The target was small ubiquitin-related modifier, with the sequence: MAEEKPKEGVKTENDHINLKVAGQDGSVVQFKINRHTPLSKLMKAYCERQGLSMRQIRFRFDGQPINETDTPAQLATEDDDTIVVFQQQT

The starting antibody Fv, numbered sequentially along each chain, was: VH: QVQLVQSGAEVKKPGASVKVSCKASGYTSTKYYINWVRQAPRQGLEWMGMILPVSGLTRYAQKFKDRVTMTRDTSTSTVYMELSSLRSEDTAVYYCARLEPIGKGYESLKYWGQGTLVTVSS VL: DIVMTQTPLSLSVTPGQPASISCRSSESLYIKDGLHALYWYLHKPGQPPQLLIYLASKRASGVPDRFSGSGSGTDFTLKISRVEAEDVGVYYCMQDLDLPPTFGGGTKVEIK

Modelled complex:
Amino acid sequence: MAEEKPKEGVKTENDHINLKVAGQDGSVVQFKINRHTPLSKLMKAYCERQGLSMRQIRFRFDGQPINETDTPAQLATEDDDTIVVFQQQT
Amino acid sequence: QVQLVQSGAEVKKPGASVKVSCKASGYTSTKYYINWVRQAPRQGLEWMGMILPVSGLTRYAQKFKDRVTMTRDTSTSTVYMELSSLRSEDTAVYYCARLEPIGKGYESLKYWGQGTLVTVSS
Amino acid sequence: DIVMTQTPLSLSVTPGQPASISCRSSESLYIKDGLHALYWYLHKPGQPPQLLIYLASKRASGVPDRFSGSGSGTDFTLKISRVEAEDVGVYYCMQDLDLPPTFGGGTKVEIK
């Protein structure tokens, strides 16, 4: 049977994407973010949650550094993609 | 194997613009950045910027940000670099190069185009 | 921007003898697990640059084992154990830890 379909107005489901942030210790934190919101919001939220300074770490997607103004749409991320964190030595 | 084929040599006058193409063939993907690097006579390699073909996202070196525009046409697997307000100092060989995964989230510039000589002279 | 300084500017080497090229960065290039975002390229006239070493010490595919990279932090070295005629060209180090990627000034290697 079957008729059940998630027929949602398809109006808002493309506004947000789930992204994982993987630490060097193997930890993974998941964030839900609007596809057009600057990733700086995700980066700041991660640092607050982990007790880290933005100067201590860097974020990369597909091997490239993420600029604070980049959006998920601009980087062509897909749902459940992973952003990697590594420690920056100063 | 991936091959990057660039458009041919150009001769321009100061103040003009030049648009160099870089066509990818072989096993290609629009999710890998195409970088532009140039070398003027008797000088070193200089990074100009890069473009992510799938989205059109660009990053430009500060030195060129007001004069360079990078675009792409994904239907032909081609990216373009346009440099405006040319000066004699812009005489150089211009290379495109693709960032390639080398494992564990790291990348390197492995595949390079053959180079395009742009000569700017009065 | 991370500044990359190469020395020497040029080398003149007798065939079969070793060569050593130094690259220093203005900031640490360390990533993790001993890996550094440091790369070596050889640029021969009339050809595009060729990747020799990635992540400071790993040889790219097809590169002879006479080429080796070492170093850590801000100091890196490319060594050629026995220079051959085909090794002539300009060697560049490059970092891609942060944008923009930057190259060293180059080291020209010539045969005596």

Nothing was tested at the bench, and every structure and effect on binding described here is a model's prediction.

## Variant 1: VH 57 and 99

The first variant combined VH L57→H in CDR-H2 with VH L99→S in CDR-H3, where the leucines had rested against target Q74 and Q64, respectively. It ranked higher than the starting design and became the current lead. H57 kept the Q74 contact and added a hydrogen bond to target D70, while S99 had no stable partner. VH K31 gained a salt bridge to target D81 and VH Y106 met target G63, but VH E107 lost its hydrogen bond to Q64. Either the new polar contacts or relief of crowding could have helped.

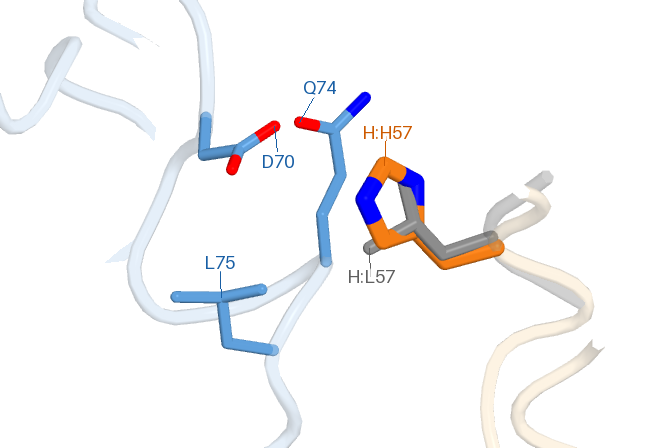
VH L57→H near target D70, Q74 and L75, with the old side chain gray, the new one orange and target residues blue. Here and below, any dashes link polar atoms that lie close in one sampled model; the description keeps to bonds found in a majority of the models.

## Variant 2: VH 54 and 55

VH V54→L and S55→A altered neighbors in CDR-H2. V54 had grazed target A76, while S55 had lain against target Q74 and hydrogen-bonded to its backbone. The pair ranked far lower than the current lead and was dropped. No reliable binding pose emerged. Loss of the serine hydroxyl was a plausible cause, although the bulkier leucine could also have been responsible.

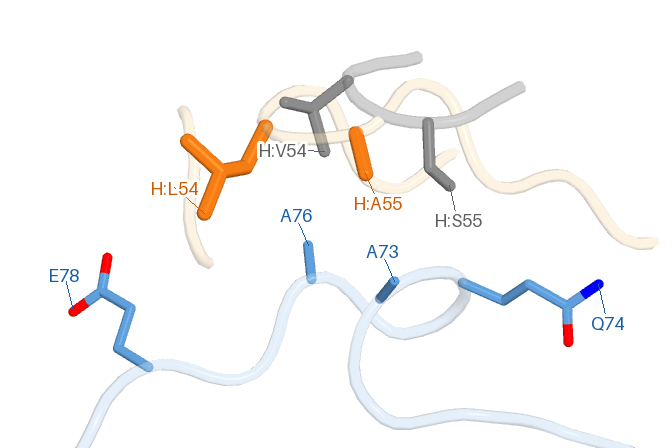
VH V54→L and S55→A near target A73, Q74, A76 and E78.

## Variant 3: VH 107 and VL 32

VH E107→Q in CDR-H3 accompanied VL K32→E in CDR-L1. The glutamate had lacked a stable contact, and the lysine had leaned on target Q24. Ranking higher, this variant became the current lead. Q107 settled against target G63 and hydrogen-bonded to its backbone and to target Q64, while E32 met target F86. The contacts recently gained by VH K31 and Y106 disappeared. An amide can donate hydrogen bonds that a carboxylate cannot, which may have helped, but this comparison did not separate the replacements.

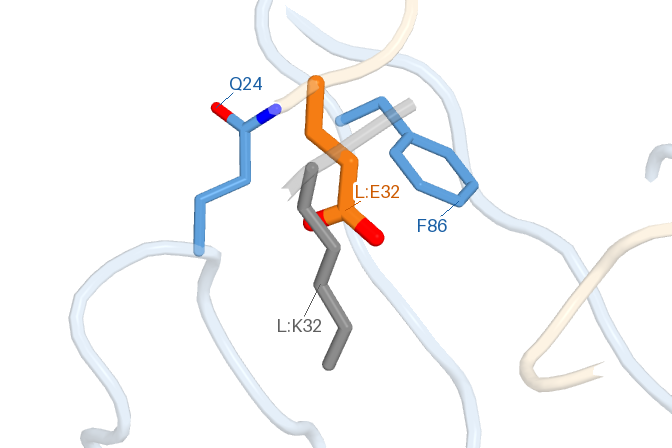
VL K32→E near target Q24 and F86.

## Variant 4: VL 33

VL D33→G removed a CDR-L1 side chain with no persistent target contact. The ranking hardly moved, and the current lead was retained. Glycine likewise found no partner, and a salt bridge from VL E27 to target R58 was lost, suggesting that neither the aspartate nor that bridge mattered much.

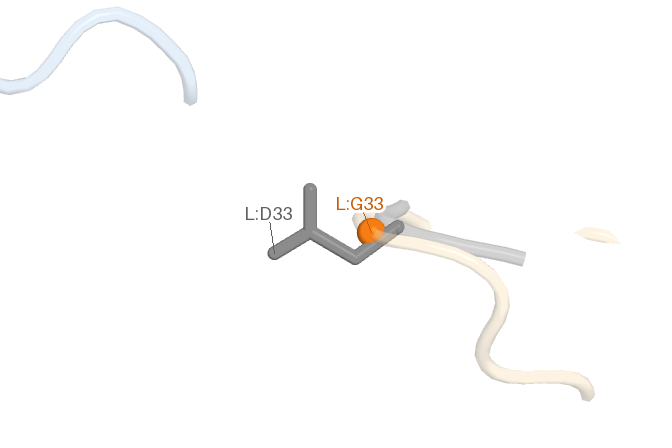
VL D33→G, with no target residue close enough to show.

## Variant 5: VH 104

In CDR-H3, VH K104→G removed a lysine that had only brushed target V84 and F86. This variant ranked lower and was set aside. Glycine made no lasting contact, although VH K31 gained a salt bridge to target E78. The lysine's light contacts may have counted, or glycine may have made the loop too flexible.

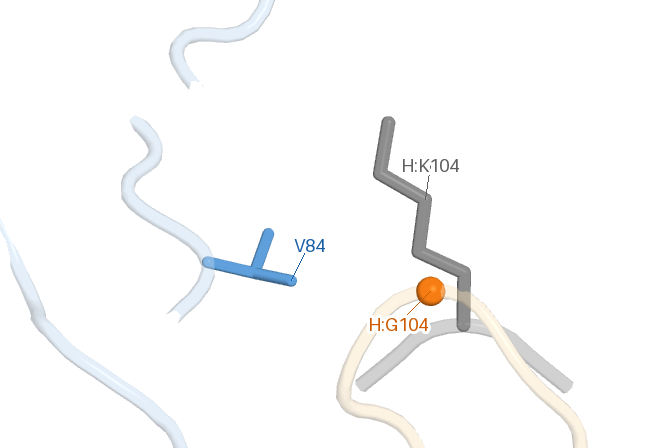
VH K104→G near target V84.

## Variant 6: VH 99

VH S99→Q lengthened a CDR-H3 residue that, in the current lead, hydrogen-bonded to target Q64. The design ranked lower, so serine stayed. Glutamine bonded to the same partner, leaving the decline unexplained by contacts. A longer side chain may have been harder to accommodate.

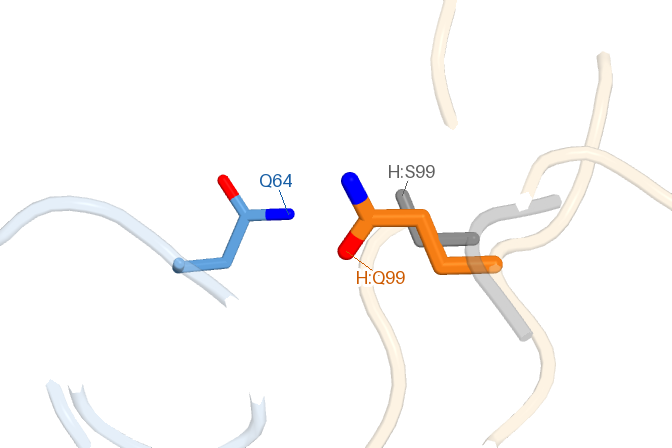
VH S99→Q beside target Q64.

## Variant 7: VH 54 and 59

VH V54→T and R59→S were made together in CDR-H2. The valine had skimmed target A76, and the arginine had formed a salt bridge with target D70. The result ranked about level with the current lead and was not adopted. T54 sat more firmly against A76, S59 only just reached target N67, and VH Q107 lost its hydrogen bond to target Q64. Either the salt bridge was dispensable or closer packing offset its loss.

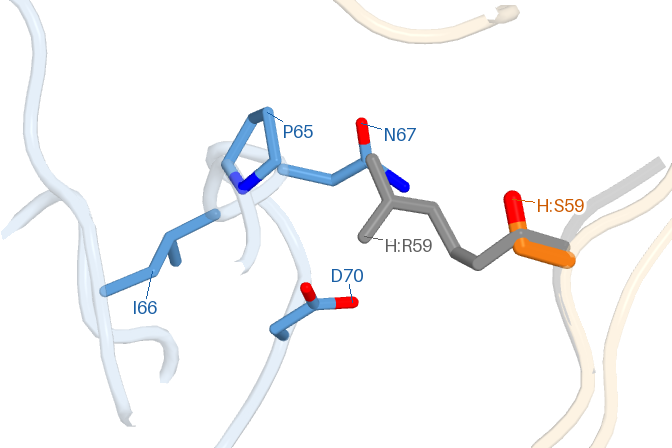
VH R59→S near target P65, I66, N67 and D70.

## Variant 8: VH 106

VH Y106→L replaced a CDR-H3 aromatic residue that had rested on target F86. The ranking was essentially unchanged, and tyrosine was kept. Leucine covered the same phenylalanine, suggesting that a nonpolar surface sufficed here without a ring or hydroxyl.

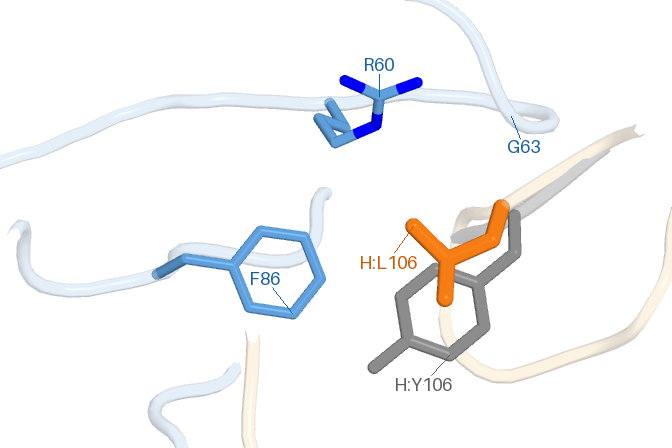
VH Y106→L near target R60, G63 and F86.

## Variant 9: VL 28

VL S28→L enlarged a CDR-L1 residue that had lain against target Q89. It ranked much like the current lead, which remained in place. Leucine made only glancing contact with target Q89 and T90. VH K31 gained a salt bridge to target E78, while VL E27 and E32 lost their contacts with target R58 and F86. The target's polar end probably offered leucine little to bury itself against.

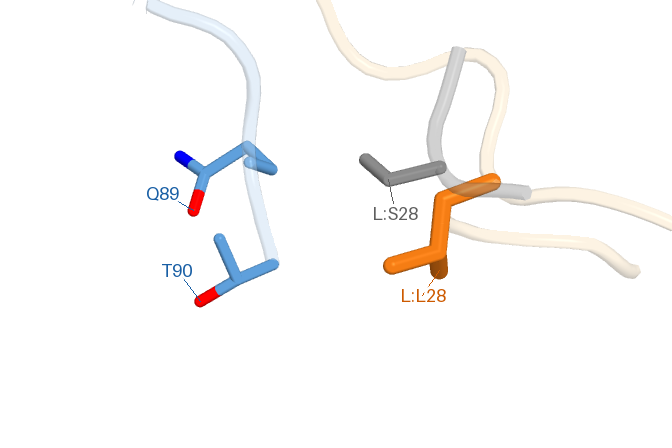
VL S28→L near target Q89 and T90.

## Variant 10: VH 55 and VL 32

VH S55→Q was paired with VL E32→M. The serine had hydrogen-bonded to the backbone of target Q74, and the glutamate had contacted target F86. The combination ranked lower and was discarded. Q55 merely brushed target A73, Q74 and A76, and M32 was similarly loose against target Q24, V84 and F86. VL L97 shifted its packing from target R58 to F86. As in variant 2, losing the short hydrogen-bond donor was a possible cause, confounded by a second replacement.

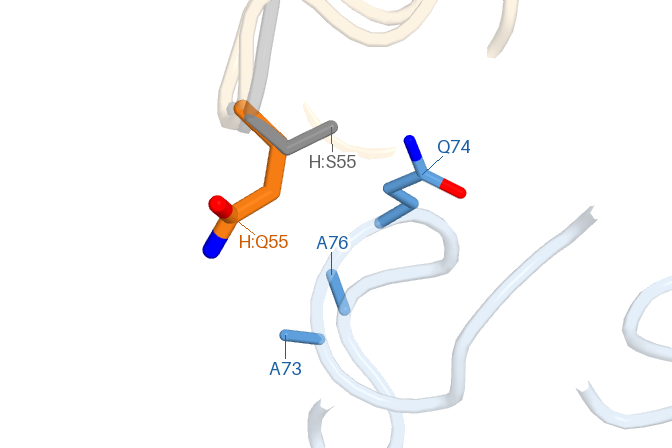
VH S55→Q near target A73, Q74 and A76.

## Variant 11: VH 105

VH G105→S added a side chain where the CDR-H3 backbone had hydrogen-bonded to target R60. A lower ranking left the current lead in place. Serine had no stable contact and VH Q107 lost its bond to target Q64, although VH K31 and Y106 gained contacts with target E78 and G63. Glycine probably allowed a backbone shape that presented the loop to R60.

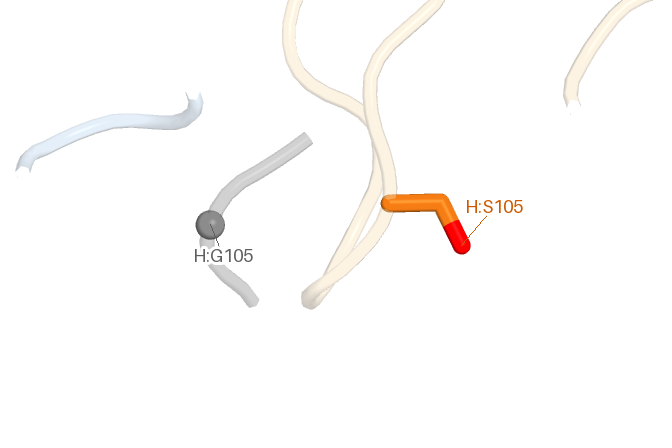
VH G105→S, with the old binder overlaid on the new pose and no target residue close enough to show.

## Variant 12: VL 31

VL I31→L exchanged isomers in CDR-L1, where isoleucine had contacted target F86 and bonded through its backbone to target Q24. This variant ranked far higher and became the current lead. Leucine lay against both target R60 and F86. The Q24 bond was absent, as were the bond from VH Q107 to target Q64 and the contact of VL S28 with target Q89. Moving the branch point outward may have improved the fit, though the contacts hardly explained so large a gain.

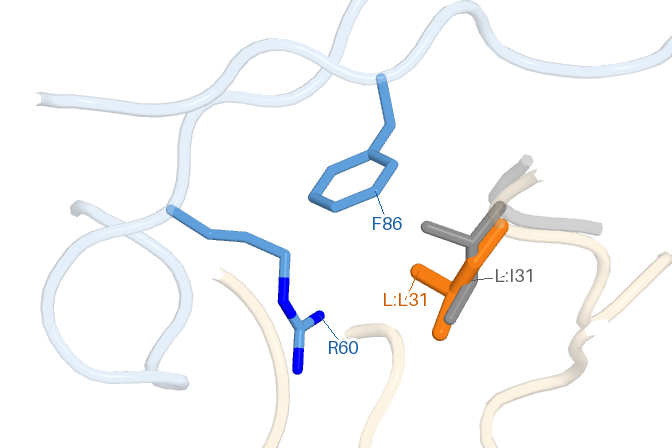
VL I31→L near target R60 and F86.

## Variant 13: VH 33

VH Y33→W enlarged the CDR-H1 ring that had rested against target Q64. The design ranked higher and was carried forward as the current lead. Tryptophan kept that contact, and VH K104 gained a backbone-to-backbone hydrogen bond with target G63. VH M50, VH R59 and VL L31 lost packing against target Q64, N67 and R60, respectively. The broader ring may have covered Q64 better and helped seat CDR-H3.

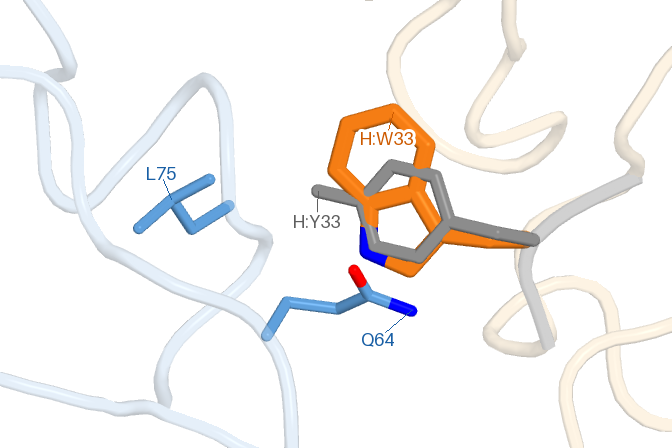
VH Y33→W near target Q64 and L75.

## Variant 14: VH 57

VH H57→L restored the starting residue where histidine had contacted target Q74 and hydrogen-bonded to target D70. With no appreciable change in rank, histidine was retained. Leucine kept only the Q74 contact. VH K31 and V54 met target A76 and VH M50 met target Q64, while VH K104 lost its bond to target G63. The D70 bond thus seemed optional, pointing indirectly to VH L99→S as the useful replacement in variant 1.

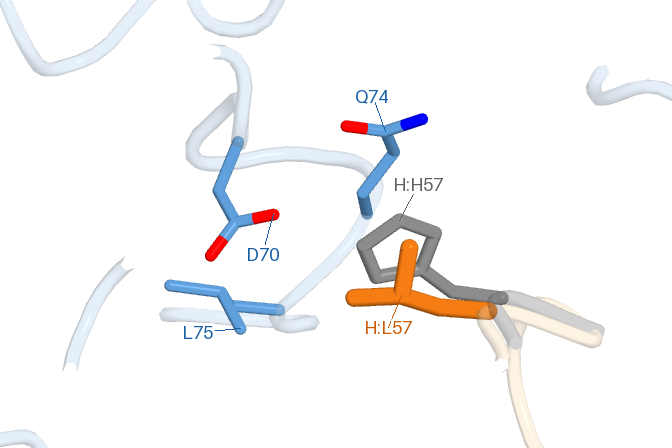
VH H57→L near target D70, Q74 and L75.

## Variant 15: VL 99

In CDR-L3, VL L99→F replaced a leucine lying against target P65. The variant ranked on a par with the current lead and was not kept. Phenylalanine only grazed the proline. VH M50 met target Q64, and VH R59 traded its salt bridge with target D70 for contact with target N67. The extra bulk apparently offered no net advantage.

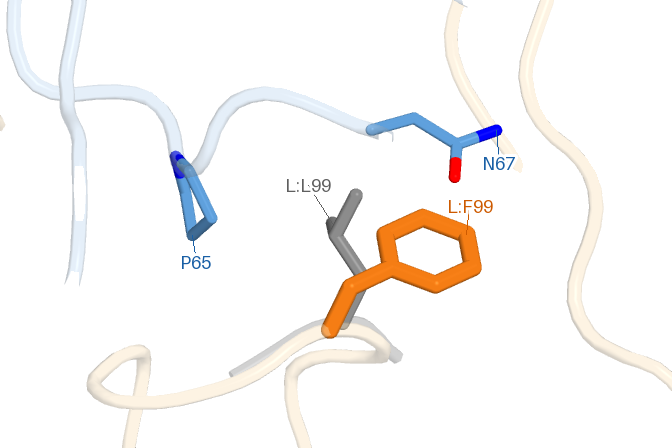
VL L99→F near target P65 and N67.

## Variant 16: VH 107

VH Q107→E returned a negative charge to the position where glutamine had lain against target G63. It ranked far lower and was rejected. Glutamate had no stable partner, VH K104 lost its contacts with target G63 and T82, and VH G105 lost its bond to target R60. New contacts from VH V54 and P101 to target A76 and D62 did not compensate. This single replacement showed that glutamine mattered, perhaps because a carboxylate was poorly suited to the backbone carbonyls and acidic D62 of this target loop.

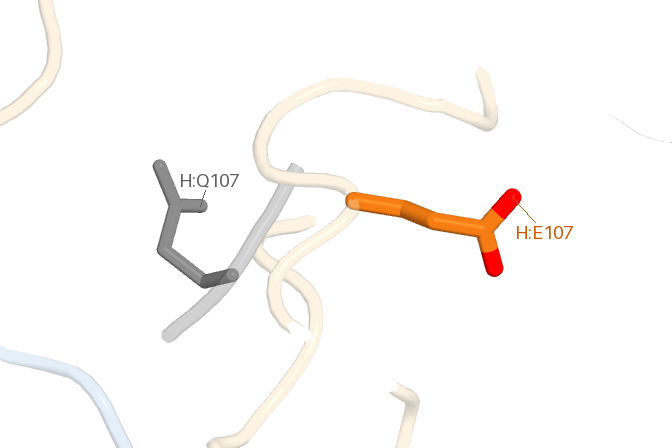
VH Q107→E, with the old binder overlaid on the new pose and no target residue close enough to show.

## Variant 17: VH 99

VH S99→H put a ring in place of the serine that had hydrogen-bonded to target Q64. The result ranked far lower, and serine remained. Histidine both bonded to Q64 and pressed against it, while VH I102 and V54 gained contacts with target D62 and A76. However, VH K104 and G105 lost their hold on target G63, T82 and R60. Bulk at the base of CDR-H3 probably displaced the loop, consistent with the results for leucine and glutamine here.

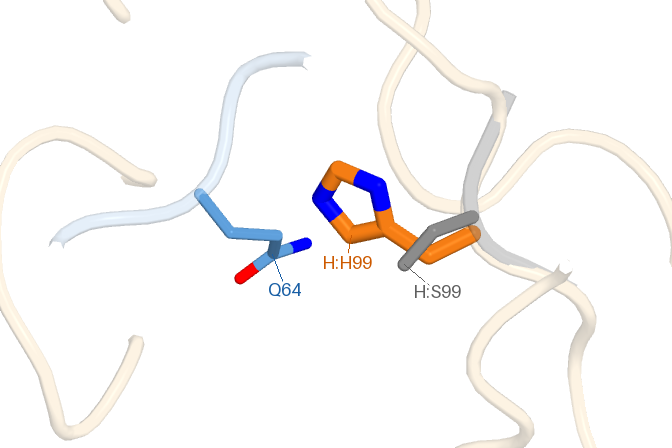
VH S99→H beside target Q64.

## The final lead and the target's preferences

Variant 13 was the best design overall and ranked far higher than the start, with a confidently predicted interface. It carried VH Y33→W, L57→H, L99→S and E107→Q, together with VL I31→L and K32→E.

Its sequence was: VH: QVQLVQSGAEVKKPGASVKVSCKASGYTSTKYWINWVRQAPRQGLEWMGMILPVSGHTRYAQKFKDRVTMTRDTSTSTVYMELSSLRSEDTAVYYCARSEPIGKGYQSLKYWGQGTLVTVSS VL: DIVMTQTPLSLSVTPGQPASISCRSSESLYLEDGLHALYWYLHKPGQPPQLLIYLASKRASGVPDRFSGSGSGTDFTLKISRVEAEDVGVYYCMQDLDLPPTFGGGTKVEIK

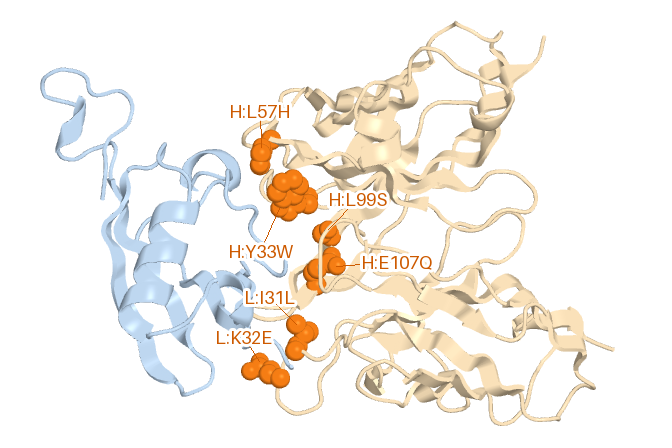
The final complex, with the target pale blue, the binder pale orange and side chains that differ from the start as orange spheres.

The predictions favored a binder centered on target R60, G63, Q64 and F86. The clearest preferences were leucine at VL 31 against F86, a broad aromatic ring at VH 33 and a small serine at VH 99 beside Q64, and a neutral amide at VH 107 against G63. Lysine at VH 104 and glycine at VH 105 supplied backbone hydrogen bonds, while VH 106 accepted tyrosine or leucine. Serine at VH 55 appeared worth keeping for its bond to target Q74, though it was never replaced alone. VL D96, L97 and D98 engaged target R58 and R60 but went untested.

Replacements at VH 57 and VL 28, 33 and 99 made little difference. The predictions chiefly argued against changes likely to unsettle CDR-H3: bulk at VH 99, glycine at VH 104, a side chain at VH 105 or a negative charge at VH 107.